User: The target is a bacterial cytochrome c domain-containing protein: MNKYLLGAVLGTIFSFSASAQDITKGKAVYNSNCVACHQAAGQGIPNAFPPLAKSDWLNKDHNRSIKQIIKGSSGPMTVNGKTYNGAMPPQSTLTDQQVADVLTYVYSNWGNNKKKVTPAMVKAQRKS

The starting design is a 63-residue minibinder: DKELEKLKVKQLKKAFNWQAKLPRYAKNKKFRKIFKEFEKAAKNGGTYSDYVKLFLKVMKALQ

Where does it sit on the target?

Model: It covers the target's helical stretch from Asn31 to Cys37 and the loops around Phe49 and from Asn85 to Pro90. The binder's first helix runs across this site, with its second and fourth helices adding contacts. Every structure and outcome here reflects how a prediction model sees the interface, and none is a laboratory measurement.

User: What happens with methionine in place of Trp18, on the binder's first helix?

Model: Predicted affinity is far lower. Tryptophan lies against the target's Ala87, Pro89 and Pro90, while methionine reaches only Pro89. The binder's Ala15 also loses target Pro89, and its Tyr25 loses target Ala87. A flexible chain probably supports this region less well than a broad ring.

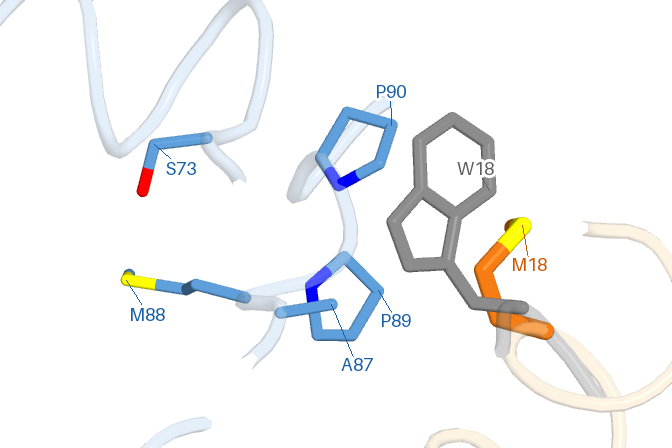
Methionine (orange) in place of Trp18 (gray), with target residues including Ala87, Pro89 and Pro90 in blue. These views use one predicted model apiece and draw its polar contacts as dashes; the text follows the consensus of the predictions, so the two can differ.

User: And leucine in place of Trp18?

Model: This variant also scores far below the start. It has no reliable predicted placement, so its contacts cannot be read, but hydrophobicity alone seems insufficient here. The start remains the working design.

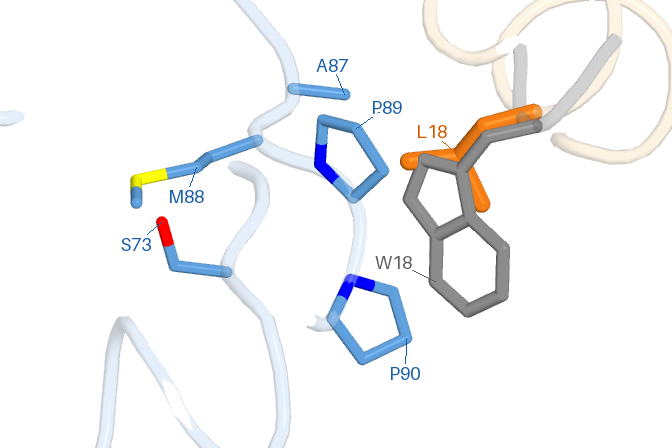
Leucine in place of Trp18, near the target's Ala87, Met88, Pro89 and Pro90.

User: What about leucine in place of Gln11, on the same helix?

Model: Predicted affinity is much lower, and no dependable pose emerges. Glutamine hydrogen-bonds to the target's backbone at Asn31, Ser32, Cys34, Val35 and Ala36. Its amide can both donate and accept hydrogen bonds, whereas leucine's side chain does neither, which likely explains the drop.

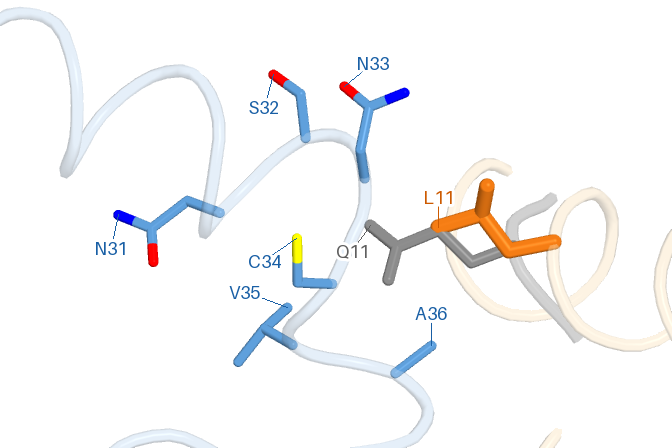
Leucine in place of Gln11, beside the target's Asn31 to Ala36.

User: How about phenylalanine in place of Trp18, together with methionine in place of Gln19?

Model: The pair scores above the start and becomes the working design. Phenylalanine keeps tryptophan's target contacts and adds Met88, suggesting that a smaller aromatic ring suits this proline-rich loop. Methionine, like glutamine, only grazes target Ala87. Backbone hydrogen bonds shift too: the binder's Arg24 trades target Asn85 for Gly75, and its Tyr25 trades target Ala87 for Gly86. Neither swap can take the credit alone.

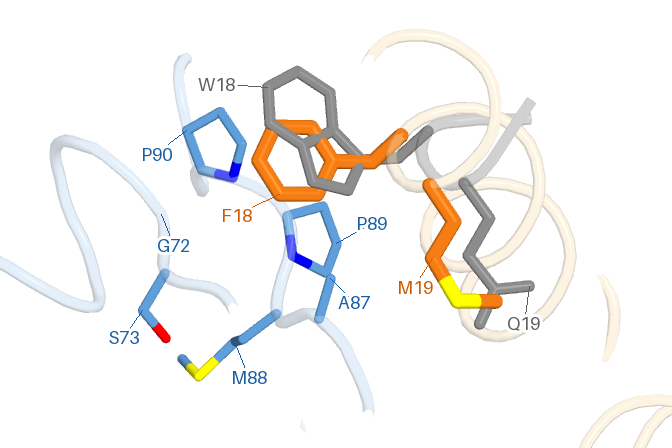
Phenylalanine in place of Trp18 and methionine in place of Gln19, near the target's Ala87 to Pro90.

User: What does methionine in place of Leu4 do?

Model: Predicted affinity is essentially unchanged. In the working design, Leu4, early in the first helix, has no lasting contact with the target. Methionine reaches the target's Asn31, but this peripheral contact apparently adds little, and leucine stays.

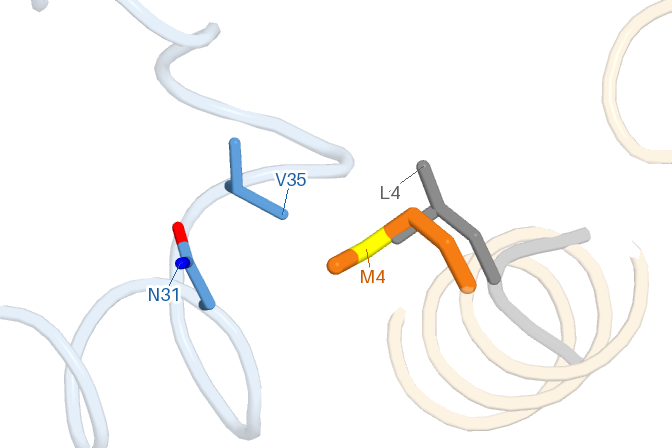
Methionine in place of Leu4, near the target's Asn31 and Val35.

User: And leucine in place of Phe18?

Model: It scores far below the working design, with no trustworthy placement on the target. Phenylalanine covers the target's Ala87 through Pro90. Flat aromatic faces often stack well against proline rings, and leucine presumably cannot reproduce that fit.

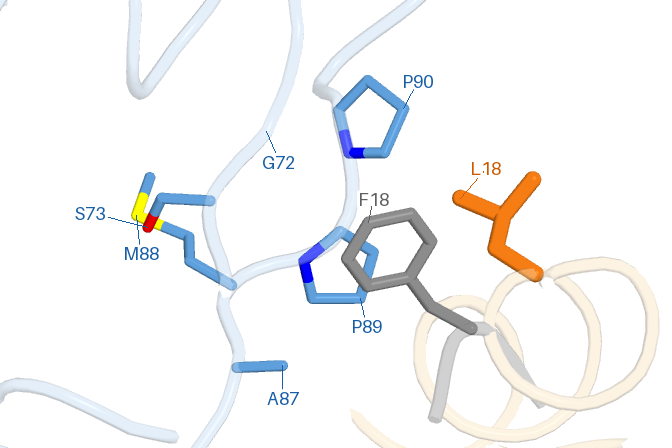
Leucine in place of Phe18, beside the target's Ala87 to Pro90.

User: On the fourth helix, what about phenylalanine in place of Leu56?

Model: That swap gives much lower predicted affinity. Leucine rests against the target's Asn47 and Ala48, while phenylalanine meets Ile45 and Ala48. The binder's Val52 loses target Ile45, and its Tyr25 loses target Ser74, so the larger ring may displace other parts of the interface.

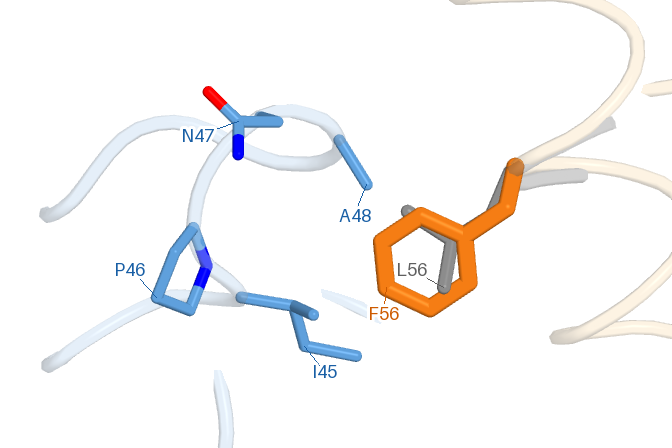
Phenylalanine in place of Leu56, beside the target's Ile45 to Ala48.

User: What happens with arginine in place of Phe18?

Model: The variant scores far below the working design, and its position on the target is uncertain. The target patch under the ring is largely nonpolar, so it probably offers little to compensate for burying arginine's charge.

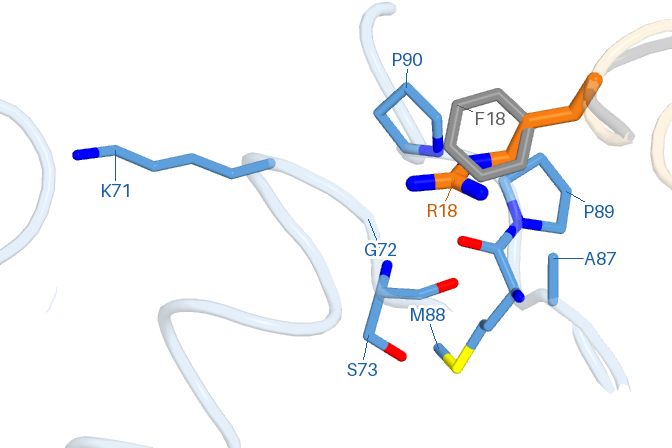
Arginine in place of Phe18, laid onto the earlier design's pose near the target's Ala87 to Pro90.

User: And phenylalanine in place of Tyr48, on the fourth helix?

Model: Predicted affinity is far lower. Tyrosine hydrogen-bonds to the target's Gln39 and the backbone of Ala36, while also leaning against Ala36. Phenylalanine keeps that packing but lacks the hydroxyl for the bonds. One possible reading is that a ring beside these polar groups is costly unless it also bonds to them.

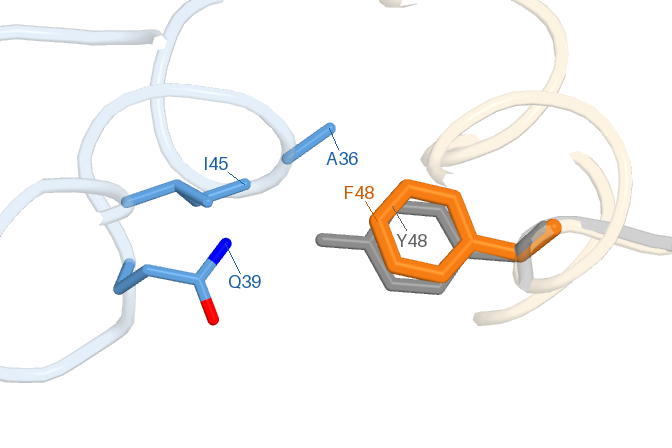
Phenylalanine in place of Tyr48, near the target's Ala36, Gln39 and Ile45.

User: How does valine in place of Ala15 fare?

Model: Predicted affinity is higher, and the swap joins the working design. From the first helix, alanine only brushes the target's Ala87 and Pro89. Valine settles against Pro89, its extra methyl groups plausibly filling a small nonpolar gap.

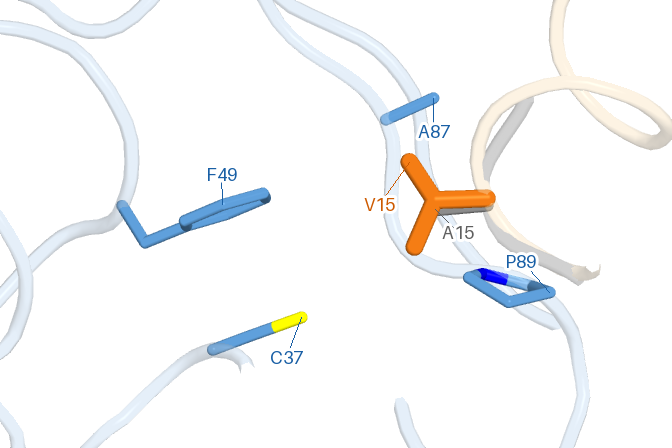
Valine in place of Ala15, among the target's Cys37, Phe49, Ala87 and Pro89.

User: What about alanine in place of Tyr48?

Model: It scores about level with the working design, which keeps tyrosine. Alanine gives up tyrosine's hold on the target's Ala36 and Gln39, while the binder's Leu7 picks up target Ser32. Those hydrogen bonds thus appear dispensable. Perhaps alanine lets water reach polar groups that phenylalanine would cover, though the contacts alone do not settle this.

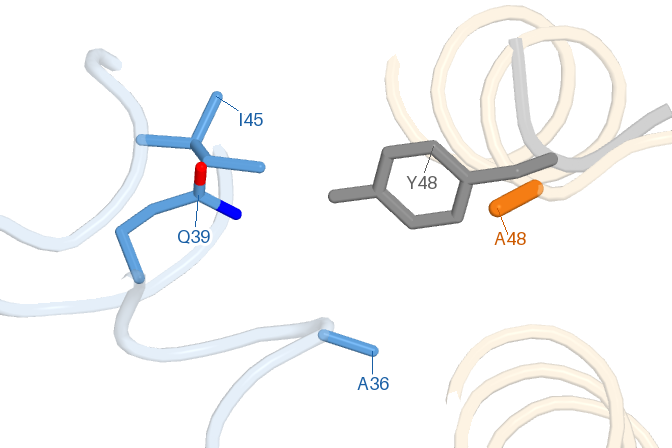
Alanine in place of Tyr48, near the target's Ala36, Gln39 and Ile45.

User: What comes of arginine in place of Lys6, plus tyrosine in place of Arg24?

Model: Together they score far below the working design. Binder position 6 makes no consistent target contact either way. On the second helix, Arg24 touches the target's Gly75 and bonds to its backbone, whereas tyrosine bonds to target Asn85. The binder's Tyr25 also loses target Ser74, and its Met59 loses target Asn85. Position 24 is the likelier cause, but no variant separates the swaps.

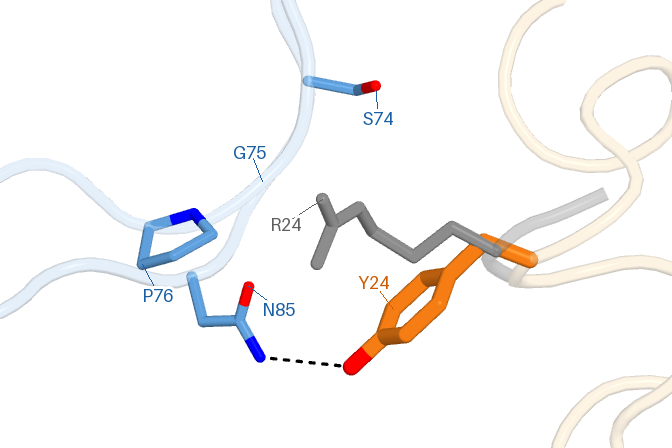
Tyrosine in place of Arg24, near the target's Ser74, Gly75, Pro76 and Asn85.

User: And tyrosine in place of Gln11, with leucine in place of Tyr25?

Model: Predicted affinity is much lower. At binder position 11, glutamine's network of backbone bonds gives way to a hydrogen bond and packing with the target's Asn33 alone. At position 25, leucine loses tyrosine's contacts with the target loops around Gly75 and Gly86. The binder's Leu7 gains target Ser32, evidently too little to compensate. Losing glutamine may be the larger cost, given the earlier leucine result there, but these effects are not isolated.

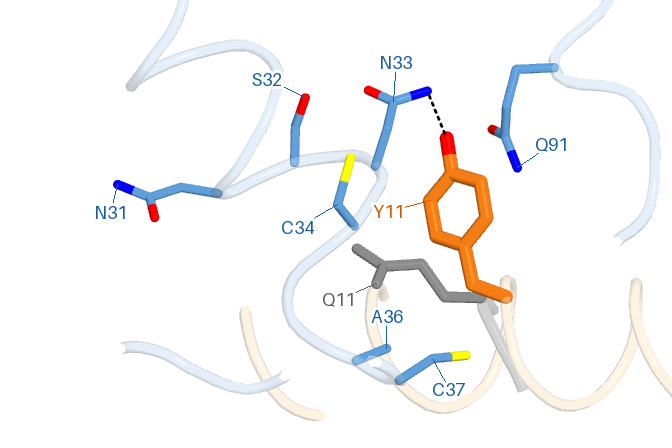
Tyrosine in place of Gln11, near the target's Asn31, Ser32, Asn33 and Cys34.

User: What does asparagine in place of Leu12 do?

Model: It scores far below the working design. Leucine, on the first helix, presses against the target's Phe49, while asparagine hardly reaches that residue or target Ala36. A polar amide is probably a poor partner for this hydrophobic spot.

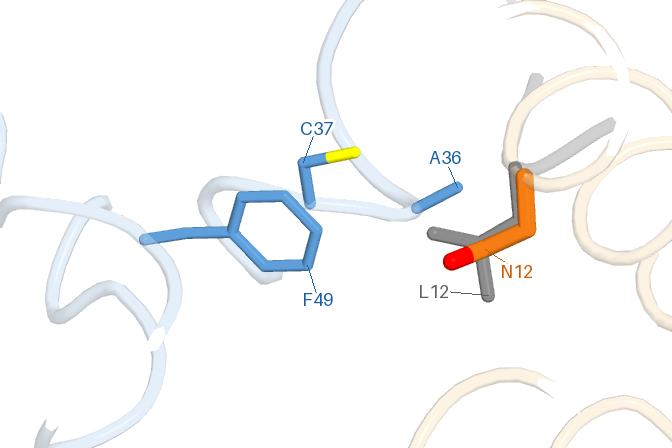
Asparagine in place of Leu12, near the target's Ala36, Cys37 and Phe49.

User: How about alanine in place of Met59, on the fourth helix?

Model: This variant scores above the working design and replaces it. Methionine lies against the target's Asn85 and Gly86, whereas alanine meets its Asn47 and Ala48. The binder's Met19 now contacts target Gly86, and its Leu62 touches target Asn85 and bonds to it through the binder's backbone. Binder Phe55 loses target Ala48. Removing bulk may let the helix seat more comfortably between the loops.

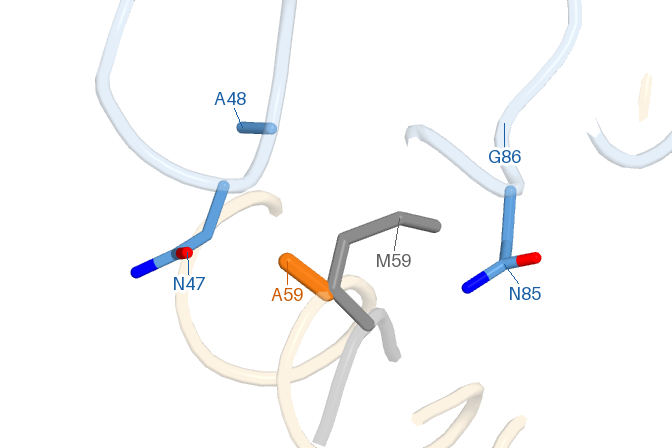
Alanine in place of Met59, near the target's Asn47, Ala48, Asn85 and Gly86.

User: And isoleucine in place of Phe55, one turn away?

Model: Predicted affinity is lower. Both side chains contact the target's Phe49, so the differences show elsewhere. The binder's Tyr25 loses target Ser74 and Gly75, and its Val52 loses target Ile45, although its Arg24 gains a hydrogen bond to target Asn85. The branched side chain may subtly change how the binder sits.

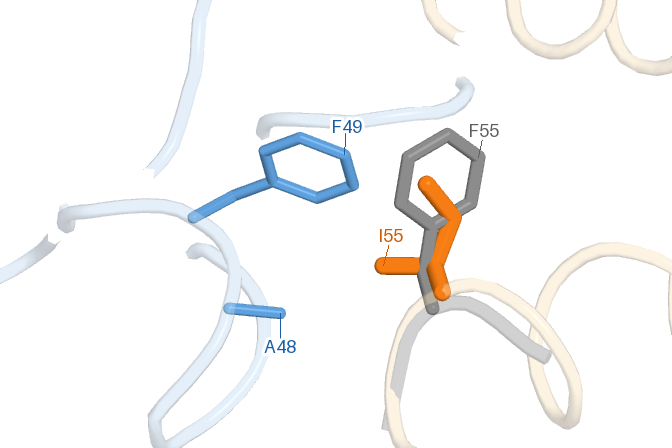
Isoleucine in place of Phe55, beside the target's Ala48 and Phe49.

User: What about isoleucine in place of Tyr25, on the second helix?

Model: Predicted affinity is about the same, so tyrosine stays. It lies against the target's Ser74, Gly86 and Ala87 and bonds to the backbone of Gly75, Asn85 and Gly86. Isoleucine retains only the packing with Gly86. However, the binder's Arg24 gains bonds to the target backbone at Asn85 and Gly86, and binder Lys14 reaches target Pro89, which may offset the loss.

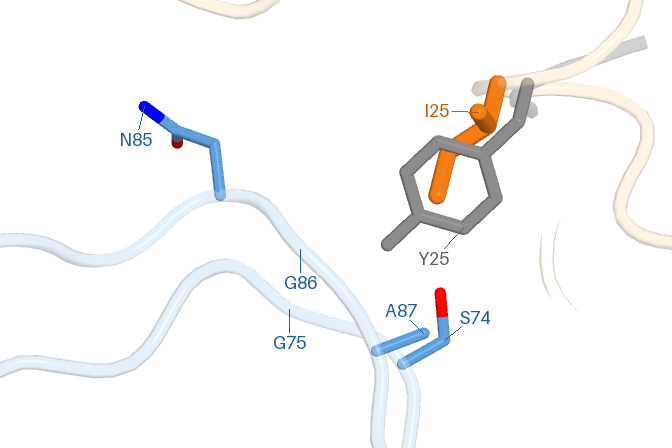
Isoleucine in place of Tyr25, near the target's Ser74, Gly75 and Asn85 to Ala87.

User: What happens with asparagine in place of Leu56?

Model: The variant scores far below the working design. Both residues only skim the target's Ile45, Pro46 and Ala48, so local contacts do not explain the drop. Farther away, the binder's Gln11 loses its packing with target Ser32 and its backbone bond to target Cys34, hinting at an indirect effect.

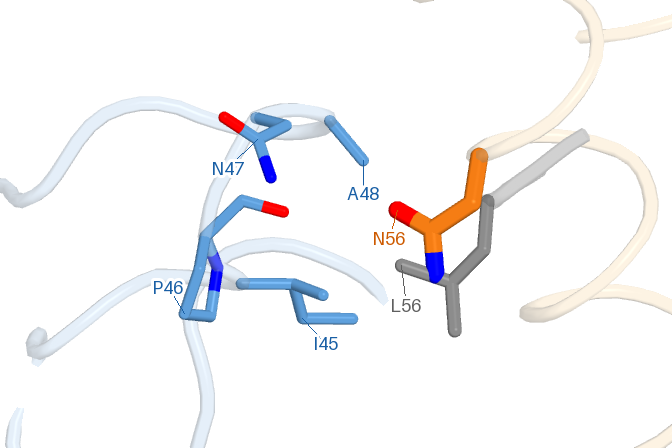
Asparagine in place of Leu56, beside the target's Ile45 to Ala48.

User: Which design is best overall?

Model: The best carries valine in place of Ala15, phenylalanine in place of Trp18, methionine in place of Gln19 and alanine in place of Met59. It scores far above the start, and its interface is predicted with confidence.

Its sequence is: DKELEKLKVKQLKKVFNFMAKLPRYAKNKKFRKIFKEFEKAAKNGGTYSDYVKLFLKVAKALQ

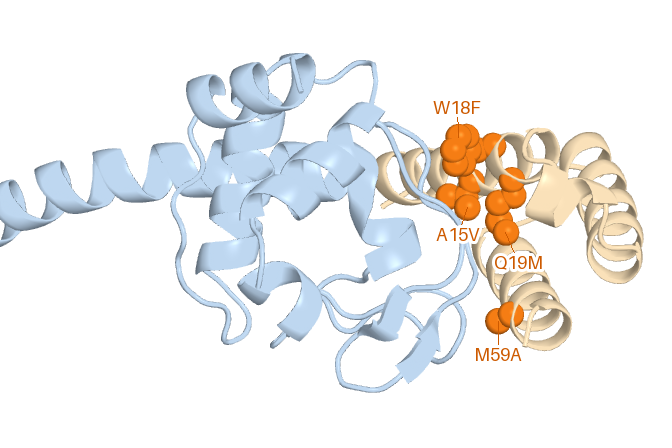
The final complex, with the target pale blue, the binder pale orange and side chains that differ from the start as orange spheres.

User: What does this target want from a binder?

Model: The predictions favor a first helix that pairs a polar anchor with fitted nonpolar packing. Binder Gln11 bonds to the backbone of the target's helical stretch, and binder Leu12 covers target Phe49. Against the target's Pro89 loop, they favor valine over alanine at binder position 15 and an aromatic ring at 18, where phenylalanine, paired with Met19, does best. Swaps to avoid are leucine at 11, asparagine at 12, and methionine, leucine or arginine at 18.

On the binder's fourth helix, they favor small alanine at 59, phenylalanine over isoleucine at 55, and leucine over either phenylalanine or asparagine at 56. Position 48 accepts tyrosine or alanine, but the ring without its hydroxyl has much lower predicted affinity.

On the second helix, they support keeping Arg24, though the evidence comes from a paired swap, while Tyr25 can give way to isoleucine. A well-connected residue can therefore be replaceable, while one that scarcely meets the target, like the binder's Leu56, can matter greatly to predicted affinity.